Scientist: The target is a putative bacterial endonuclease, or possibly one domain of it: MFTVYVLHCPSYNKIYIGFTSDLESRLKSHNIFASKGWTIKFRPWVLIYTEEYTSKAEAMKREKNFKGAKGRAEIWNMIKLRKDN

The starting nanobody, numbered sequentially like the target, is: QVQLQESGGGLVQAGGSLRLSCAASGRTDRIIYMGWFRQAPGKEREFVTAIMRSEGYANYADSVKGRFTISRDNAKNTAYLQMNSLKPEDTAVYYCAGGAYGNWRKAESYDYWGQGTQVTVSS

Predicted structure:
Amino acid sequence: MFTVYVLHCPSYNKIYIGFTSDLESRLKSHNIFASKGWTIKFRPWVLIYTEEYTSKAEAMKREKNFKGAKGRAEIWNMIKLRKDN
Amino acid sequence: QVQLQESGGGLVQAGGSLRLSCAASGRTDRIIYMGWFRQAPGKEREFVTAIMRSEGYANYADSVKGRFTISRDNAKNTAYLQMNSLKPEDTAVYYCAGGAYGNWRKAESYDYWGQGTQVTVSS
Repeated sequence: MFTVYVLHCPSYNKIYIGFTSDLESRLKSHNIFASKGWTIKFRPWVLIYTEEYTSKAEAMKREKNFKGAKGRAEIWNMIKLRKDN
Repeated sequence: QVQLQESGGGLVQAGGSLRLSCAASGRTDRIIYMGWFRQAPGKEREFVTAIMRSEGYANYADSVKGRFTISRDNAKNTAYLQMNSLKPEDTAVYYCAGGAYGNWRKAESYDYWGQGTQVTVSS
């Protein structure tokens, strides 16, 4: 099973979109254990959205589409609604 | 507040088709994705399909892939579910739902629900 996920960093107001076969491990890497990469600069990260796929190919395609202009706009709308609630 | 109203349910013979509509009104800016769930007698409510309203990306339960198609018309704040090659096991109350975050395959992630429309597929 593969998870497409969206993270939000409230402190720097950044988003990150990825996919993984092990969401718990990946979240710990982003927030705690990784020593390199872009996401360590903006800790802590909050998980705000997920989608599950049985196919890696579907998850990869969805991640790519989600990173496009329309997908990012939807994510920012999610963040706005989450904040208002 | 958001109001969701389903229409298009009914009785159809196996192999037939139906088209469901879900019209959203009120604070529709609160809905990022719209979905359909169904509940057959004695079973738990299950995910059927969902669509992201802005980008139009859709997701389907394995049991309906290739037979059902979700679409939306944002000018009308309406989602549609085209159901083809219907089977008796598709018999259920179909619920439209709207949500914004969490996981669109999970009923718990949906904040707004319609009243449901009955779909009955006779053999």

Colleague: Every structure and effect here is a prediction, with no binding measurements behind it.

Scientist: The first trial is M52N+N103R. The binder's Met52, in CDR2, lies against target Tyr49 and Glu74, and its Asn103, in CDR3, hydrogen-bonds to target Thr50 and Glu52. What happens?

Colleague: Predicted binding is about the same, so the starting design remains the running best. Asn52 hydrogen-bonds to Glu74 but leaves Tyr49, and Arg103 merely rests on Thr50. New hydrogen bonds from the binder's Asn59 and Lys65 may offset what is given up.

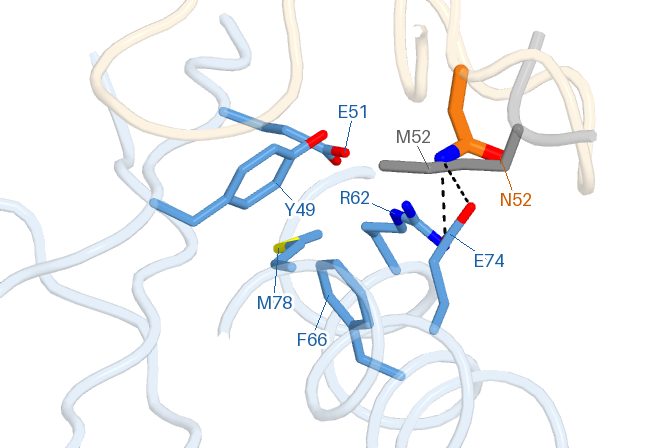
M52N near target Tyr49 and Glu74, with the old side chain gray, the new one orange and target residues blue. These views use one predicted model apiece and draw its polar contacts as dashes; the text follows the consensus of the predictions, so the two can differ.

Scientist: What about N103Q alone, lengthening the amide that bonds to target Thr50 and Glu52?

Colleague: That gives a predicted loss, with no reliable placement of the binder. An extra methylene may misalign the amide, though that is only an inference.

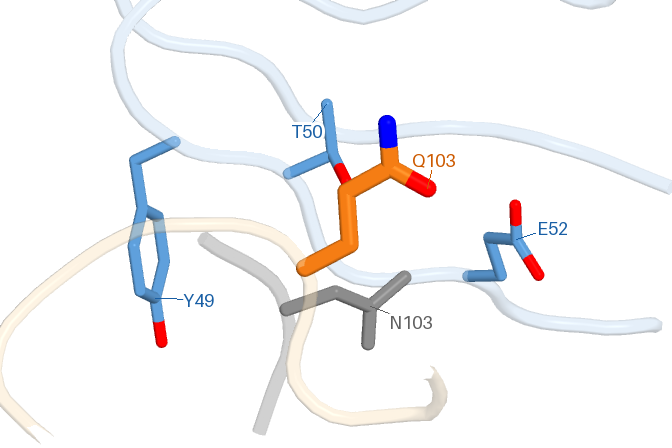
N103Q beside target Tyr49, Thr50 and Glu52.

Scientist: Next is S54A+N103P. Ser54 in CDR2 touches target Glu74, and Asn103 has those same hydrogen bonds.

Colleague: Predicted binding is weaker, and the pose is uncertain. Proline cannot reproduce asparagine's bonds and constrains the loop, but either mutation could be responsible.

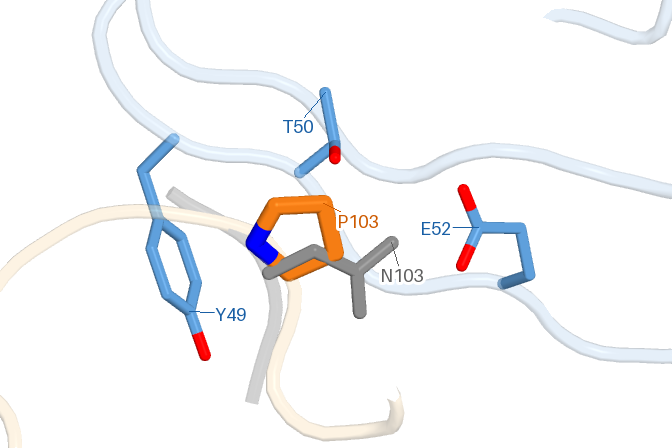
N103P, overlaid on the earlier design's pose, near target Thr50 and Glu52.

Scientist: And Y57G+G102A? Tyr57 in CDR2 hydrogen-bonds to target Tyr53 and leans on Arg62. Gly102 in CDR3 pairs its backbone with that of target Ile48 and Thr50, on a strand.

Colleague: The pair brings a predicted loss and no dependable pose. Removing the ring from beside Arg62 could cost packing, though its effect can't be separated from the added methyl at 102.

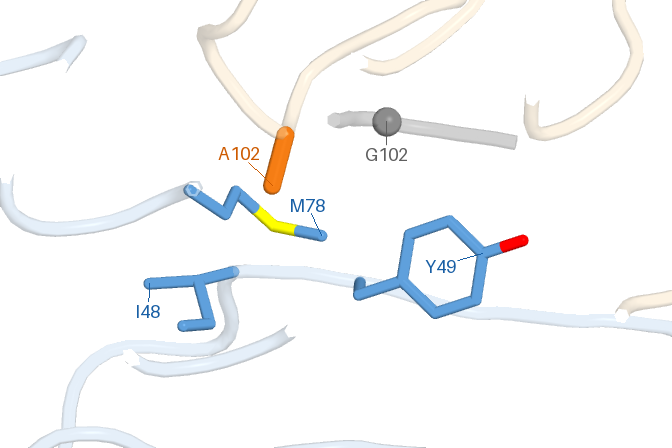
G102A with target Ile48, Tyr49 and Met78.

Scientist: I32Q+Y57P changes Tyr57 again, along with Ile32 in CDR1, which sits against a target helix at Glu74, Asn77, Met78 and Leu81.

Colleague: Binding is predicted to weaken, and the binder finds no clear position. Glutamine may suit the greasy Met78 and Leu81 poorly, and proline may distort CDR2. Neither is tested alone.

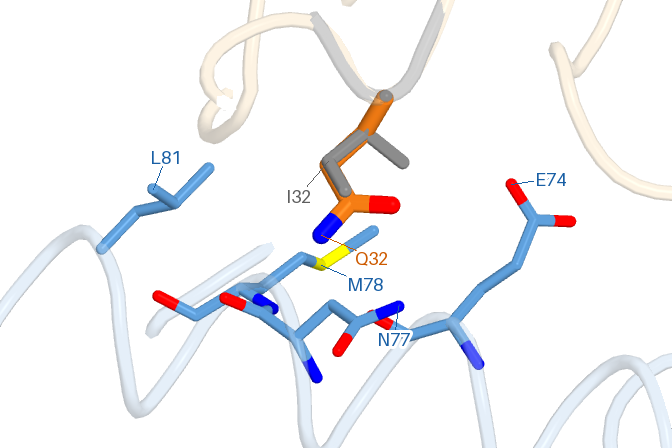
I32Q, overlaid on the earlier design's pose, facing target Glu74, Asn77, Met78 and Leu81.

Scientist: How does S54K fare, putting a positive charge where serine touches target Glu74?

Colleague: There is no appreciable predicted change, and the starting design stays. A salt bridge is chemically possible, but the pose is too uncertain to show one.

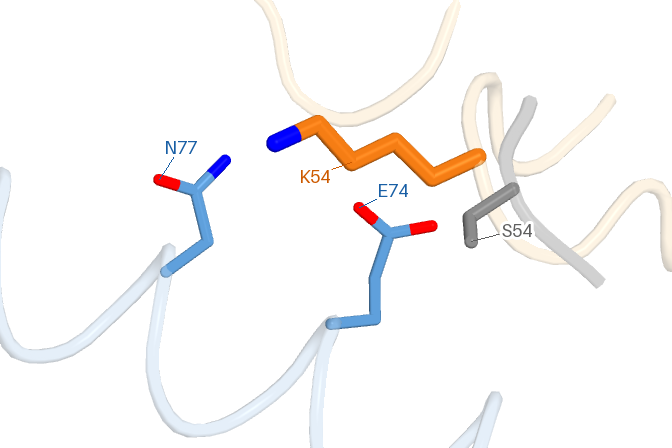
S54K near target Glu74 and Asn77.

Scientist: S54G+G102E alters both the Glu74 contact and the glycine paired with the target strand.

Colleague: Predicted binding is again roughly level, so neither mutation is kept. Gly54 makes a backbone hydrogen bond to Glu74, and Glu102 preserves the pairing with Ile48 and Thr50. That pairing uses main-chain atoms, which probably explains why it survives a larger side chain.

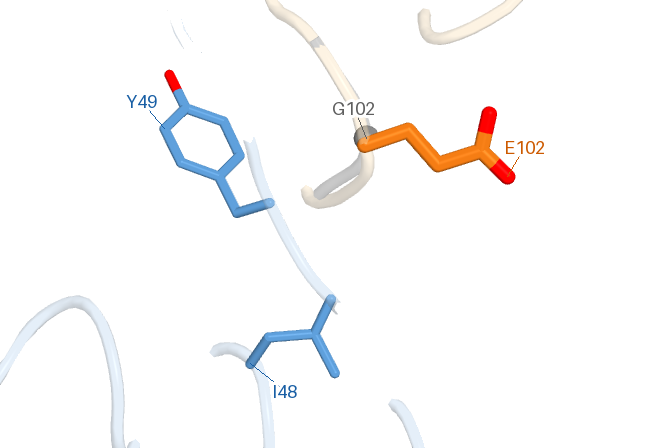
G102E beside target Ile48 and Tyr49.

Scientist: What of R53Y+Y57L? Arg53 in CDR2 only grazes target Glu74, while Tyr57 engages target Tyr53 and Arg62.

Colleague: The result is a predicted loss without a trustworthy pose. Leucine lacks a flat ring to lay against Arg62, and a positive charge near Glu74 disappears. Either might matter.

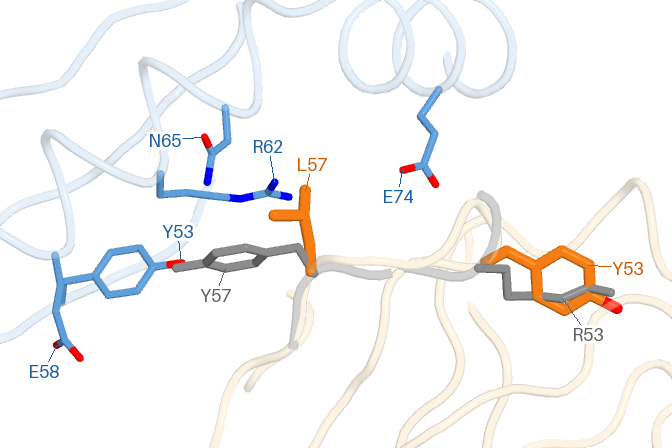
R53Y+Y57L, overlaid on the earlier design's pose, with target Tyr53, Arg62 and Glu74.

Scientist: Then comes S54L+W104R. Ser54 touches target Glu74, and Trp104 in CDR3 rests on Glu51 of the target strand.

Colleague: This is a predicted gain, and it becomes the running best. Leu54 packs against Ala73 and Glu74, with a backbone hydrogen bond to the latter. Arg104 forms a salt bridge with Glu51 and both touches and hydrogen-bonds to Tyr49, despite the like charge of target Arg62 nearby. The binder's Tyr101 also gains backbone partners in target Met78 and Arg82. Added packing and charge pairing are both plausible causes.

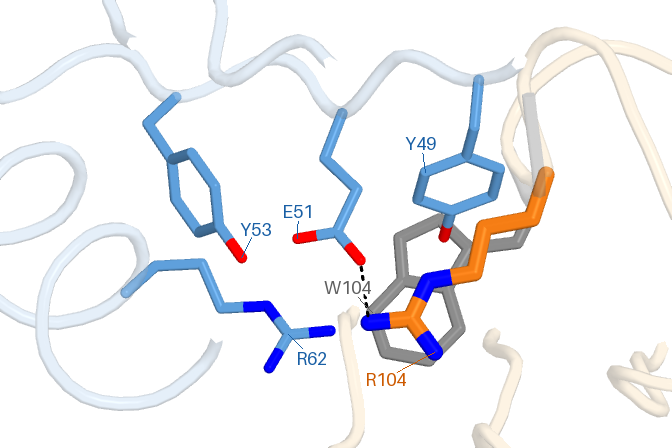
W104R among target Tyr49, Glu51, Tyr53 and Arg62.

Scientist: On that design, what does Y57G+Y101S do? Tyr57 lies on target Arg62. Tyr101 in CDR3 has those backbone partners and nestles against target Met78, Leu81 and Arg82.

Colleague: Predicted binding is much weaker, and the pose becomes unreliable. Such small residues probably cannot cover the helical surfaces that the two rings occupy.

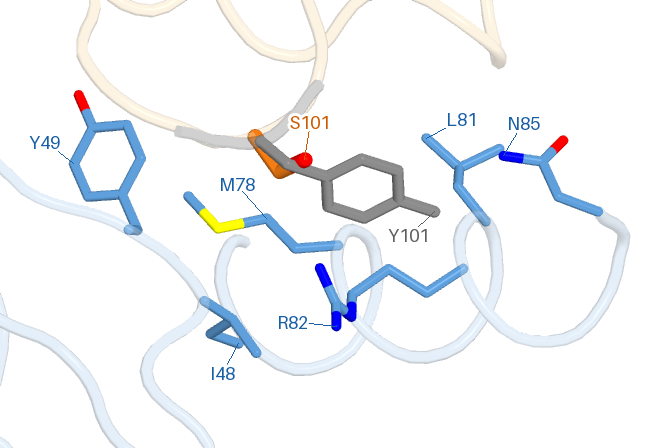
Y101S facing target Met78, Leu81 and Arg82.

Scientist: R105A shortens a CDR3 arginine that only brushes target Glu52. What is the outcome?

Colleague: A large predicted gain, making a new running best. Ala105 has no lasting target contact, and some others fade, including the salt bridge from binder Lys65 to target Glu58. The contacts don't explain the gain. Perhaps alanine favors the loop's bound shape, or relieves repulsion with the neighboring Arg104.

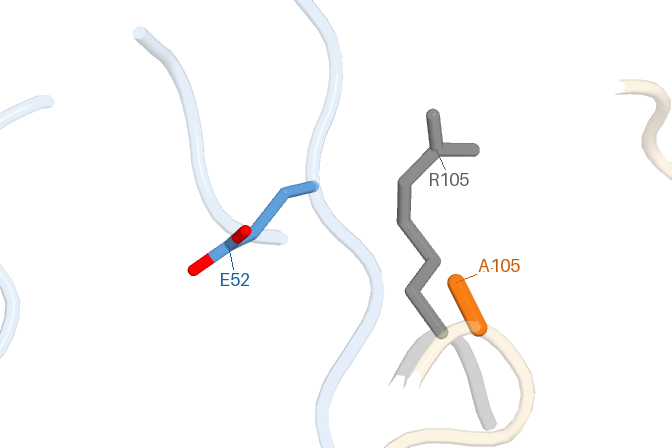
R105A near target Glu52.

Scientist: Now R30K+N103Y. Arg30 in CDR1 lightly touches target Leu81, Asp84 and Asn85, and Asn103 at this stage just rests on target Thr50.

Colleague: The predicted loss is large, with no settled pose. Lysine keeps the charge, so a bulky ring beside the strand is a tempting explanation, but the pair leaves that open.

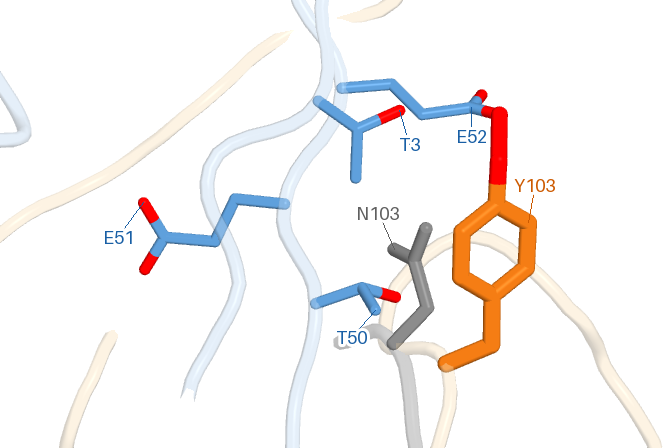
N103Y beside target Thr50, Glu51 and Glu52.

Scientist: I32K+Y33I changes adjacent CDR1 residues. Ile32 meets the target helix from Glu74 to Leu81, and Tyr33 lies against target Tyr49.

Colleague: Predicted binding falls sharply, and the binder can't be placed reliably. A charge beside Met78 and the removal of aromatic packing on Tyr49 could each contribute.

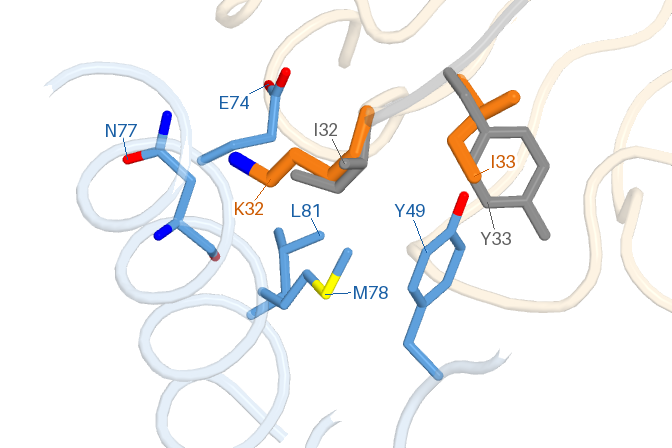
I32K+Y33I, overlaid on the earlier design's pose, with target Tyr49, Glu74, Met78 and Leu81.

Scientist: What about M52Y alone, where methionine touches both target Tyr49 and Glu74?

Colleague: It produces a large predicted loss and an uncertain pose. The space between strand and helix may be too tight for a rigid ring. That would fit the smaller asparagine being tolerated earlier, albeit alongside another mutation.

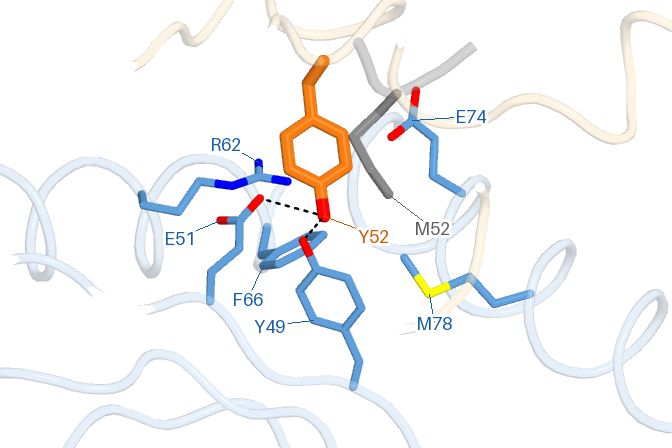
M52Y among target Tyr49, Glu51, Phe66 and Glu74.

Scientist: Next, D29S+Y57H. Asp29 in CDR1 makes only glancing contact with target Leu81, and Tyr57 lies on target Arg62.

Colleague: Predicted binding is stronger, and both mutations join the running best. Ser29 still only grazes Leu81, His57 keeps a ring against Arg62, and the binder's Asn103 eases away from Thr50. The contacts reveal little about why. Shedding a charge near a hydrophobic residue might help, as might the smaller ring.

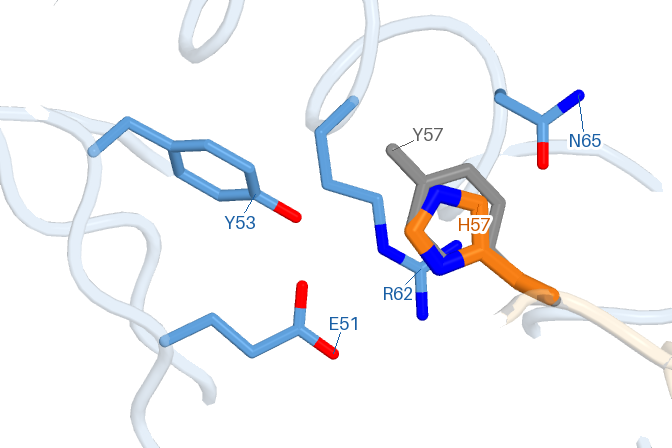
Y57H near target Tyr53, Arg62 and Asn65.

Scientist: And L54A+G102A? Leu54 covers target Ala73 and Glu74, while Gly102 pairs with target Ile48 and Thr50.

Colleague: That is a predicted loss. Ala102 maintains the strand pairing, and Ala54 keeps the backbone bond to Glu74 but gives up the packing. Lost leucine contact is a reasonable explanation, although G102A also appeared in an earlier loss and may share the cost.

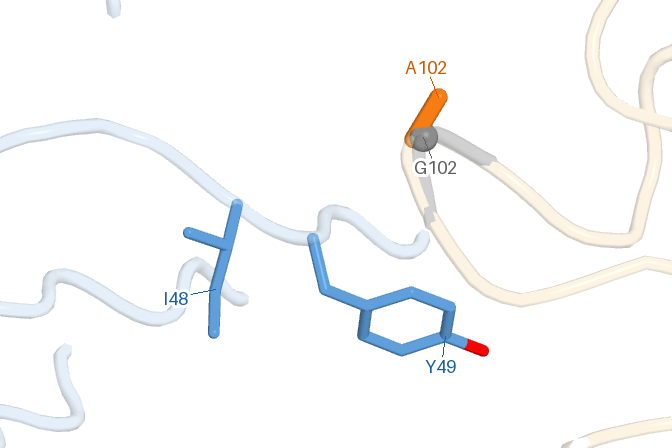
G102A beside target Ile48 and Tyr49.

Scientist: Y101W+N103Y enlarges two CDR3 residues. Tyr101 packs along target Met78, Leu81 and Arg82 and bonds to that helix's backbone. Asn103 now only skims target Thr50, Glu51 and Glu52.

Colleague: Binding is predicted to be far weaker. Trp101 still touches Leu81 and Arg82, but loses Met78 and the hydrogen bonds, presumably for want of a hydroxyl. Tyr103 rests on Thr50. Both trials containing N103Y fare badly, though neither isolates it.

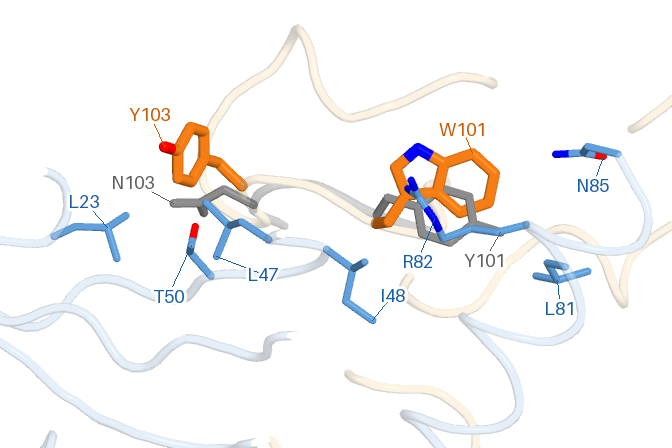
Y101W+N103Y with target Thr50, Leu81 and Arg82.

Scientist: What does R30L+H57Y give? Arg30 now lies against target Leu81, and His57 against target Arg62.

Colleague: A large predicted loss. Leu30 scarcely reaches Leu81 and Asn85, while Tyr57 touches both Arg62 and Asn65, so extra contact is no guarantee of a gain. Arginine's reach may matter, or histidine may suit 57 better. Both mutations are dropped.

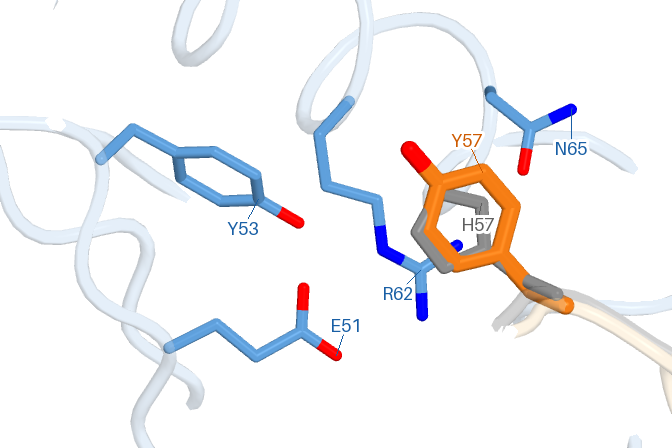
H57Y near target Tyr53, Arg62 and Asn65.

Scientist: Which design is best overall?

Colleague: The one carrying D29S+S54L+Y57H+W104R+R105A. It shows a large predicted gain over the start, and its interface is modelled with confidence: QVQLQESGGGLVQAGGSLRLSCAASGRTSRIIYMGWFRQAPGKEREFVTAIMRLEGHANYADSVKGRFTISRDNAKNTAYLQMNSLKPEDTAVYYCAGGAYGNRAKAESYDYWGQGTQVTVSS

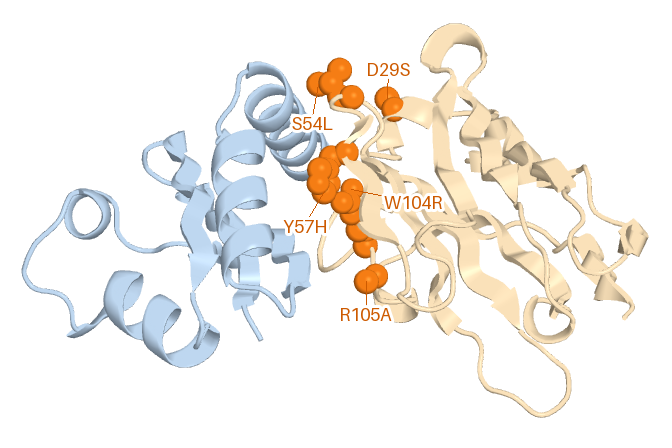
The final complex, with the target pale blue, the binder pale orange and the side chains that differ from the start as orange spheres.

Scientist: So what does this target want from a binder?

Colleague: The predictions favor gripping its exposed strand and neighboring helices together. Along the strand, binder Gly102 pairs backbones with target Ile48 and Thr50, and Arg104 supplies a positive, hydrogen-bonding group for target Glu51 and Tyr49. Binder Tyr33 and the flexible Met52 also cover Tyr49.

On the helices, they favor hydrophobic side chains at binder 32 and 54, with isoleucine against target Met78 and leucine against Ala73 and Glu74. Binder Tyr101 offers both a ring and a hydroxyl to the stretch from Met78 to Arg82, and Arg30 reaches target Leu81. Target Arg62 is met by an acid, binder Glu55, and a compact ring, His57. At the margins, alanine is favored over arginine at binder 105, the only gain traced to a single mutation, and serine at 29 comes with a gain too.

The clearest things to avoid are tyrosine at binder 52 and glutamine at 103, each a predicted loss alone. With less certainty, because they come in pairs, the predictions also disfavor polar replacements at 32, removing the ring at 33 or 57, serine or tryptophan at 101, tyrosine or proline at 103, and replacing Arg30 or shortening Leu54.